# Side-chain changes in a nanobody directed at an ASCH domain

The target was an ASCH domain-containing protein from Bacillota.

Target sequence: MKLWDAPFNSIKNGSKTIEMRLNDEKRSTIKVNDVIVFTNISTGDKIKTKVDNLYKYKTFEELYNNHDKISIGYKIDETASFEDMYNYYSKEDIDKYGVVGIEVRVI

Starting nanobody, numbered sequentially along the chain: QLQLVESGGGLVQPGGSLRLSCEASGFTIERLVMGWYRQAPGKQRELVAYIEKYGDTSYADSVKGRFTISRDNAKNTVYLQMNSLRPEDTAIYYCAKPGLSEDDEPYNYWGKGTPVTVSS

The two are predicted to dock like this:
């Protein structure tokens, strides 16, 4: 998976542990104990992670309500808003697929 | 409706300057990585510069020191200041917002592009 520098570094240092995606056909094949390799888009650096848990919800609002804002990638001084995910996904697709929090740990 | 509208391109002599603008509508740029890409004739589209949600910037080696990316969150607009332009900077310049990765390929939503020609 490719990530911009900020979310990449947050996973690398362990503050972000939950990657958020649609639970589309491709994400629905992810299993606990799978290895996900993240690549920093700007540097090409790679990190290996292990999937520790999968958390499935109907909406990002539910996901945000069940996970700490730091763990999903916000800084302590930011206001977390599930509406930020509408920049990446339509409401129609969210309603169609639902969402998944992929809990990862650097190995 | 998501829309990115680039402007400010044109014909300029070598050593000249242009300022490109990209106005976004249908979404807010403040919390996103925003970028400028370019495509010269016969070449693949390449990343020129990006600005991250916290304001950190990155540049292709070919433009470092000459180009500056910035944004104005109140105007929902991203800029590319291009100084000391060279003929090899001739390209169509595209503003892009990131989509989330699918199969490790980043999705980007693109504007229509603004052509820049650097020629004597």
């Amino acid at each position: 998976m490719k990530l911009w520098d900020a979310p990449f570094n947050s996973i690398k240092n362990g503050s972000k542990t939950i990657e958020m995606r649609l639970n589309d056909e491709k994400r629905s094949t992810i299993k606990v104990n799978d290895v996900i390799v993240f690549t920093n888009i700007s540097t090409g650096d790679k990190i290996k992670t292990k999937v520790d848990n999968l958390y499935k919800y109907k909406t990002f609002e539910e996901l945000y309500n069940n996970h700490d804002k730091i763990s999903i990638g916000y800084k302590i001084d930011e206001t977390a808003s599930f509406e930020d995910m509408y920049n990446y996904y339509s409401k129609e697709d969210i309603d169609k697929y639902g969402v998944v929090g992929i809990e990862v740990r650097v190995i | 409706q998501l829309q990115l509208v680039e402007s400010g391109g044109g014909l300029v002599q070598p050593g000249g300057s242009l300022r490109l603008s990209c106005e976004a509508s249908g979404f807010t740029i403040e919390r996103l990585v925003m970028g400028w890409y370019r495509q010269a004739p016969g070449k693949q589209r390449e990343l020129v510069a990006y600005i991250e949600k916290y304001g950190d910037t990155s540049y292709a080696d070919s433009v470092k020191g000459r180009f500056t990316i910035s944004r104005d969150n109140a105007k929902n607009t991203v800029y590319l200041q291009m100084n000391s332009l060279r003929p090899e900077d001739t390209a169509i310049y595209y503003c892009a917002k990131p989509g989330l990765s699918e199969d490790d390929e980043p999705y980007n939503y693109w504007g229509k592009g603004t052509p820049v020609t650097v020629s004597s």

All structures, and all gains, losses and neutral effects, were computational estimates rather than measurements.

## D103->W

The change D103->W, in the nanobody's CDR3 loop, was computed to be unfavorable relative to the starting design. The aspartate had formed a salt bridge with target K26, which tryptophan cannot do. The candidate could not be placed reliably on the target, leaving its contacts uncertain, and it was discarded.

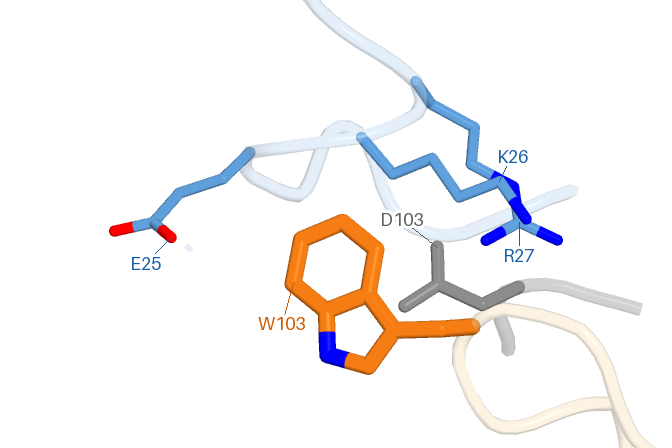
D103->W near target E25, K26 and R27, with the old side chain gray, the new one orange and target residues blue. In every panel, a dashed line is a polar contact in that particular model; some don't hold up in repeat predictions, and the text doesn't count them.

## D103->Y

With D103->Y, the modelled interaction also became weaker, and again no dependable binding geometry emerged. Both aromatic replacements removed the negative charge facing target K26 and added bulk, so either effect could have been responsible. The aspartate stayed.

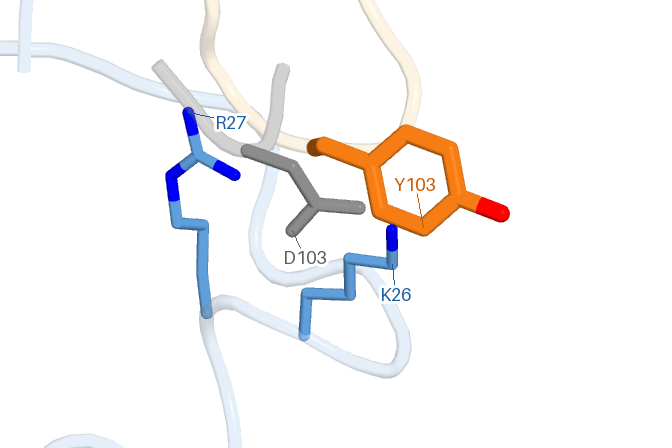
D103->Y laid onto the earlier design's pose, beside target K26 and R27.

## Y54->Q

In CDR2, Y54->Q was computed to be neutral. The tyrosine had rested against target A6, K75 and E78 and hydrogen-bonded to E78. Glutamine gave up some of that packing but hydrogen-bonded to both K75 and E78, which may have compensated. The starting design remained the current lead.

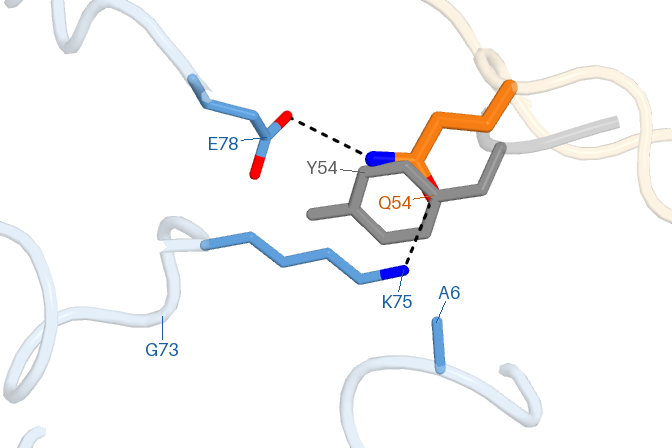
Y54->Q among target A6, G73, K75 and E78.

## E52->L

The nearby change E52->L weakened the modelled interaction and was dropped. Although the glutamate lay close to the like charge of target D5, it hydrogen-bonded to the backbone of D5 and A6. A leucine side chain cannot accept such bonds, and the candidate had no reliable placement. Those bonds probably mattered more than the repulsion.

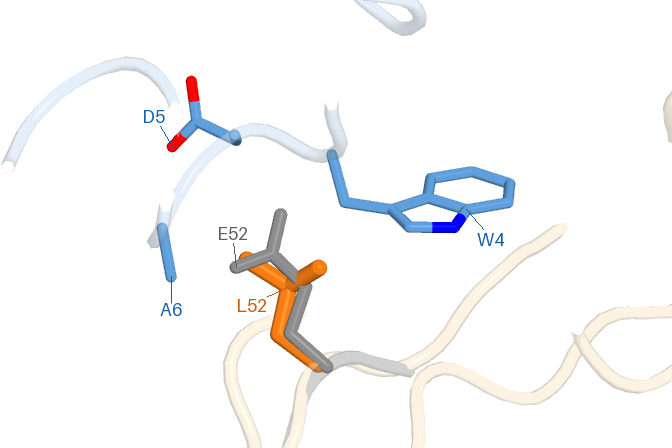
E52->L superimposed on the earlier design's pose, with target W4, D5 and A6.

## L32->H

L32->H, in CDR1, left the modelled interaction about the same. Histidine preserved the leucine's packing against target N87 and Y88 and added a hydrogen bond to the N87 backbone. Contacts elsewhere were both gained and lost, and the change was not adopted.

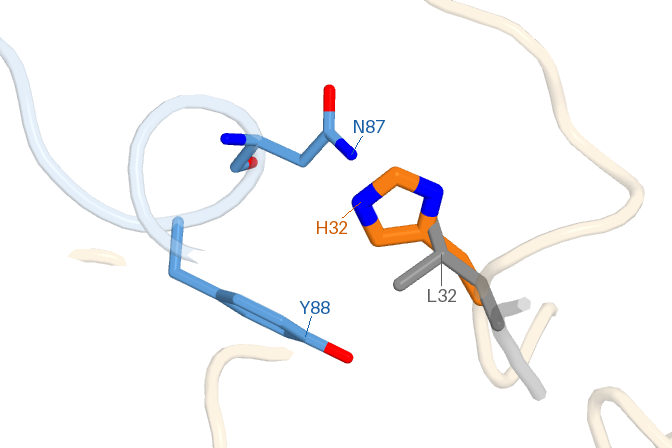
L32->H beside target N87 and Y88.

## R31->L

The neighboring change R31->L was computed to be unfavorable. Arginine had formed salt bridges with target E78 and D84, whereas the leucine candidate gave no trustworthy complex. A nonpolar side chain was presumably a poor partner for this acidic patch, and the arginine was retained.

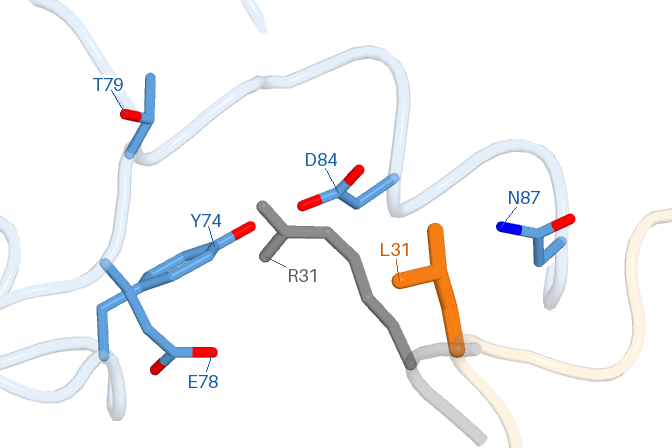
R31->L with target Y74, E78, T79, D84 and N87.

## P98->L

With P98->L, in CDR3, the modelled interaction became much stronger, and this candidate took over as the current lead. Both residues packed against target W4, but the surroundings shifted. The backbone of binder L100 gained a hydrogen bond to W4, and binder L47 and Y50 reached target I41, while binder R31 lost its bridge to target E78. Removing proline's backbone constraint may have let the loop settle around the tryptophan while preserving a nonpolar contact.

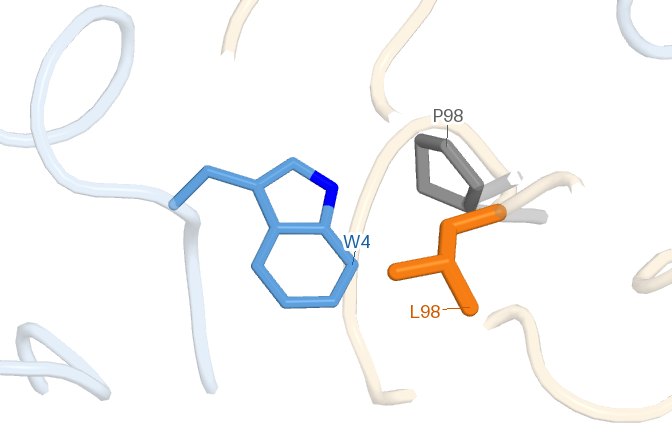
P98->L next to target W4.

## K53->Y

Made on the new lead, the CDR2 change K53->Y was computed to be unfavorable and was not kept. Lysine had formed a salt bridge with target E78, which tyrosine only grazed. New contacts from binder R31 to target D84 and Y88 apparently did not make up for the lost charge pair.

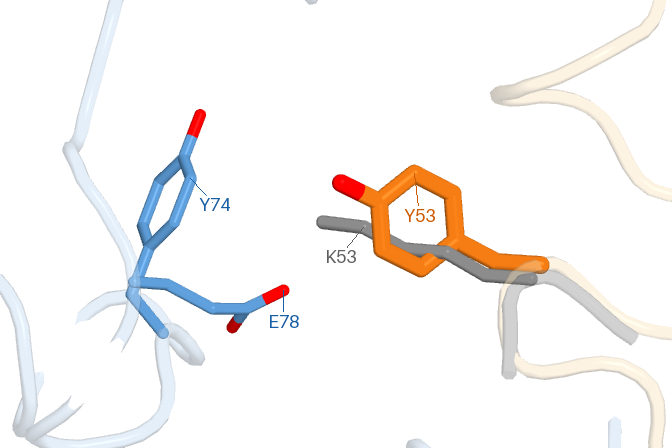
K53->Y near target Y74 and E78.

## G99->A

Adding a methyl group to CDR3 through G99->A made the modelled interaction weaker. The backbone hydrogen bond to target W4 survived, but binder L100 lost its packing against target R21, and binder D104 came near the like-charged target D24. The loop may have needed glycine's small size or flexibility, and glycine stayed.

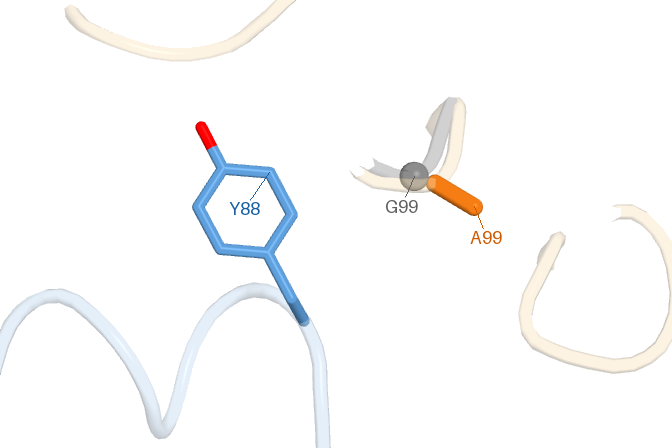
G99->A shown with target Y88.

## S58->N

The computed effect of S58->N, in CDR2, was neutral. Serine had scarcely reached target S42, whereas the longer asparagine packed against it. Binder Y50 meanwhile traded its own packing there for a hydrogen bond, suggesting that contact was merely redistributed. The current lead was unchanged.

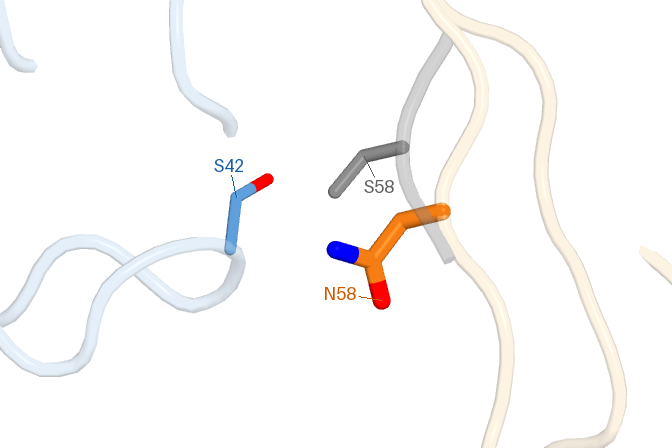
S58->N beside target S42.

## E102->L

E102->L, in CDR3, was computed to be favorable and joined P98->L in the current lead. Leucine gave up the glutamate's salt bridge with target K2, but kept the main-chain hydrogen bond to K2 and the packing against K2 and target I41. The contacts alone did not explain the gain. Possibly a nonpolar side chain better suited I41 and the aliphatic part of K2, since a carboxylate is costly to remove from water.

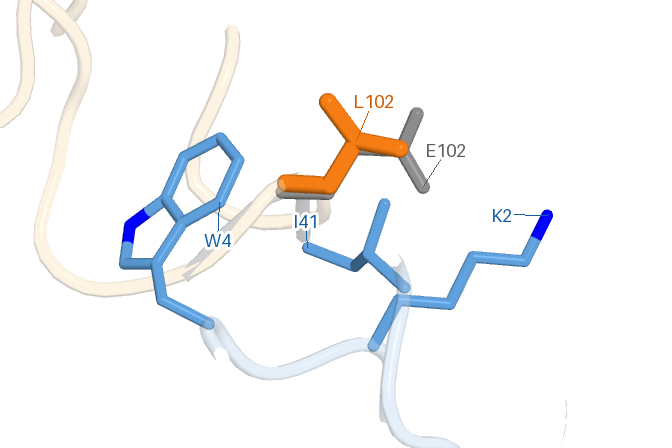
E102->L with target K2, W4 and I41.

## Y107->L

Further along CDR3, Y107->L made the modelled interaction much weaker and was rejected. Tyrosine had packed against target L22 and Y89 and hydrogen-bonded to target D24. Leucine touched target Y88 and Y89 but reached neither L22 nor D24. Binder L100 also lost target M85, and binder S101 lost target L3 and R21, suggesting that the tyrosine had helped position the loop.

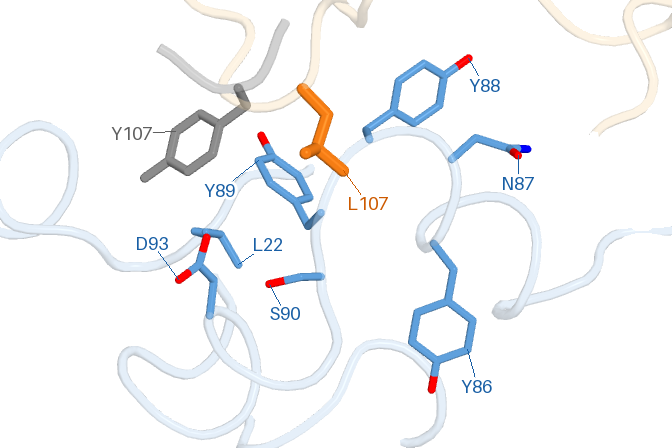
Y107->L amid target residues including L22, Y88, Y89 and D93.

## Y107->I

Y107->I was likewise computed to be strongly unfavorable. Isoleucine made no consistent contact with the target, binder L100 and S101 again lost packing, and binder L102 lost its main-chain bond to target K2. Hydrophobicity alone therefore seemed insufficient at this position, although neither candidate separated the role of the ring from that of the hydroxyl. Tyrosine was kept.

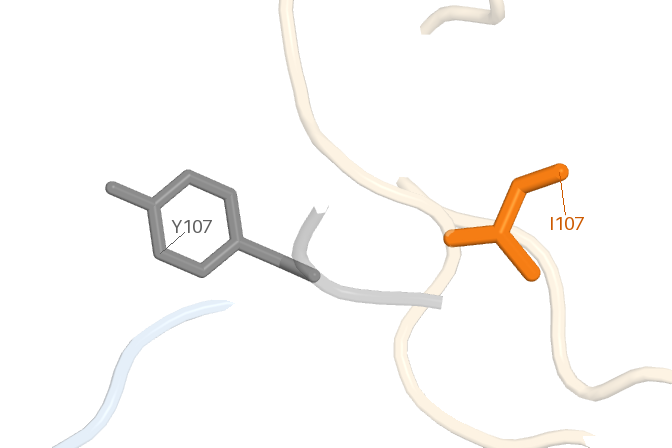
Y107->I with the old binder laid onto the new pose and no target residue near enough to draw.

## L102->Y

The modelled interaction was essentially unchanged by L102->Y. Tyrosine maintained the main-chain bond to target K2 and the packing against K2 and I41, and it also reached target W4. Binder Y50 lost a hydrogen bond to the backbone of target S42. The site appeared to accommodate a ring without benefiting from it, and leucine remained.

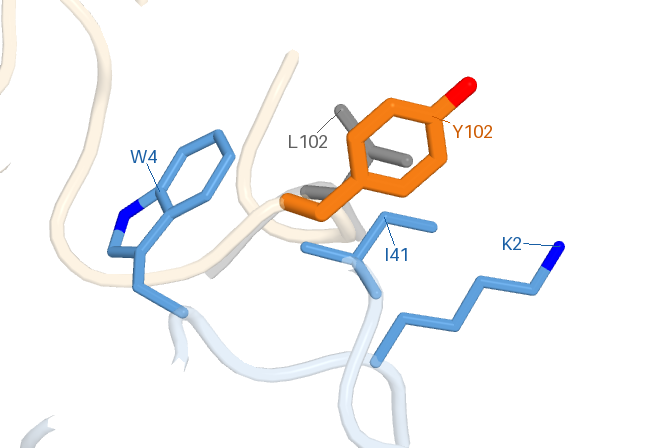
L102->Y against target K2, W4 and I41.

## Y50->W

Y50->W, in CDR2, strengthened the modelled interaction and was carried forward. Tyrosine had packed against target W4 and I41 and hydrogen-bonded to the S42 backbone, whereas tryptophan packed against all three. Binder L102 and the framework residue L47 also gained contact with W4, and binder S58 hydrogen-bonded to S42. The larger ring plausibly filled out a hydrophobic cluster around the target's tryptophan.

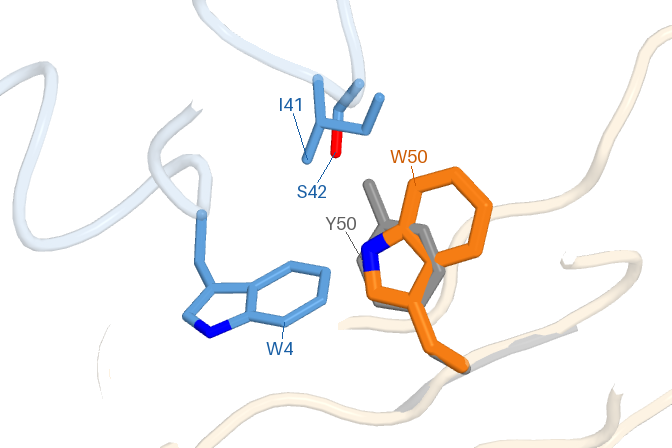
Y50->W with target W4, I41 and S42.

## E52->M

On this updated lead, E52->M was computed to be unfavorable. Methionine reproduced the glutamate's packing against target W4 and D5 but lacked its hydrogen bonds to the D5 and A6 backbone. Together with the earlier leucine candidate, this suggested a need for a hydrogen-bond acceptor here. Glutamate was retained.

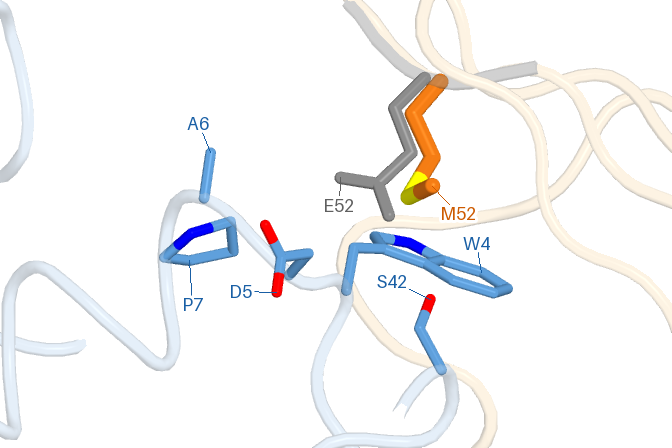
E52->M near target W4, D5, A6, P7 and S42.

## L32->Y

The modelled interaction became weaker with L32->Y, and the change was dropped. Leucine had packed against target N87, and tyrosine added a hydrogen bond to it and packing against target Y88. These extra contacts did not account for the result. Since histidine had been tolerated in the starting design, the larger ring may have been harder to accommodate.

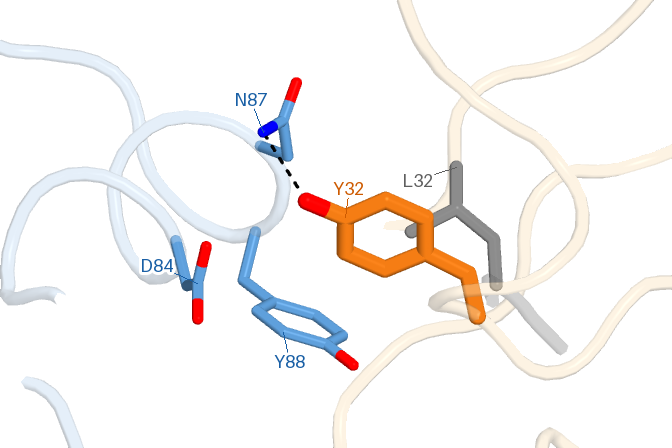
L32->Y beside target D84, N87 and Y88.

## S58->F

S58->F was computed to be neutral, leaving the current lead in place. Phenylalanine exchanged the serine's hydrogen bond to target S42 for packing against target D5 and S42. As asparagine had also been neutral, this position seemed to have little chemical preference.

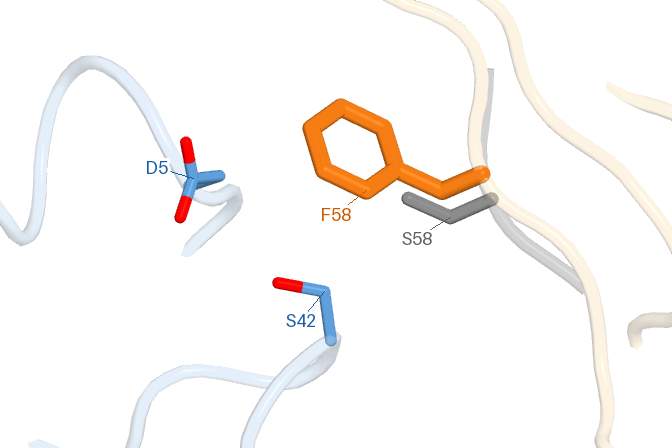
S58->F next to target D5 and S42.

## L102->I

L102->I made no appreciable difference to the modelled interaction and was not adopted. Isoleucine kept the main-chain bond to target K2 and the packing against K2 and I41, but no longer touched target W4. Three uncharged, largely nonpolar residues had thus behaved similarly here, implying that exact shape mattered little.

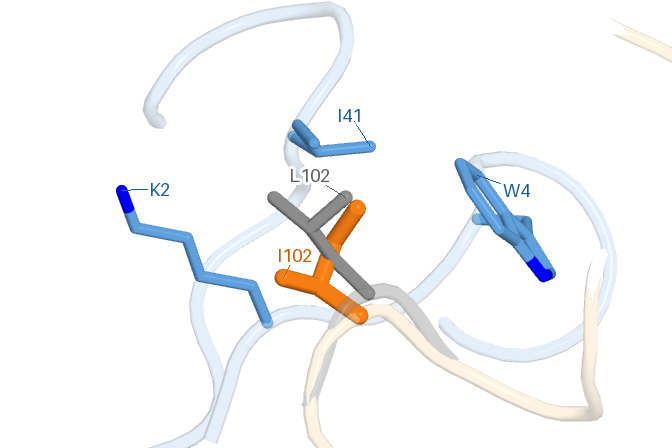
L102->I alongside target K2, W4 and I41.

## P98->L/E102->L/Y50->W

The best design overall carried P98->L/E102->L/Y50->W. Its modelled interaction was much stronger than that of the starting nanobody, and its interface was predicted with confidence.

Final sequence: QLQLVESGGGLVQPGGSLRLSCEASGFTIERLVMGWYRQAPGKQRELVAWIEKYGDTSYADSVKGRFTISRDNAKNTVYLQMNSLRPEDTAIYYCAKLGLSLDDEPYNYWGKGTPVTVSS

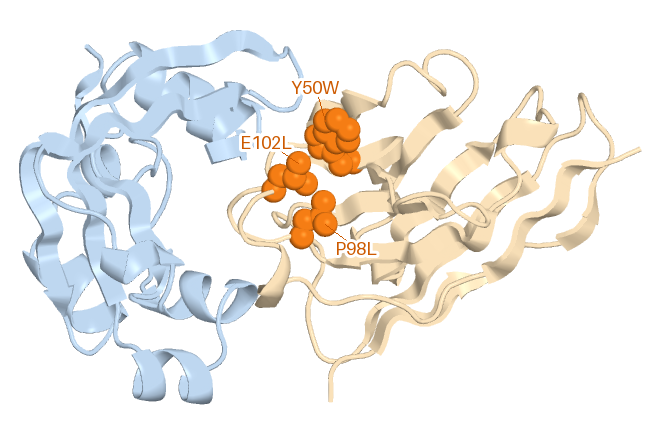
The final complex, with the target pale blue, the binder pale orange and side chains differing from the start as orange spheres.

The predictions favored a binder that surrounded target W4 and neighboring I41 with nonpolar side chains. Leucine at binder position 98 gave the largest gain, and tryptophan at 50 and leucine at 102 added to it, with tyrosine or isoleucine serving about equally at 102. CDR3 also bonded through its backbone to target K2 and W4, and its fit appeared to depend on glycine at 99 and especially on tyrosine at 107, which met target L22, D24 and Y89.

Around this center, the predictions favored specific polar partners. These were positive residues at binder positions 31 and 53, facing the acidic patch at target E78, glutamate at 52 for the backbone of target D5 and A6, and aspartate at 103 near target K26. The changes to avoid were nonpolar or aromatic replacements of these charged residues, aliphatic residues at 107, alanine at 99 and tyrosine at 32. Binder positions 54 and 58 tolerated the alternatives tried, without any predicted gain.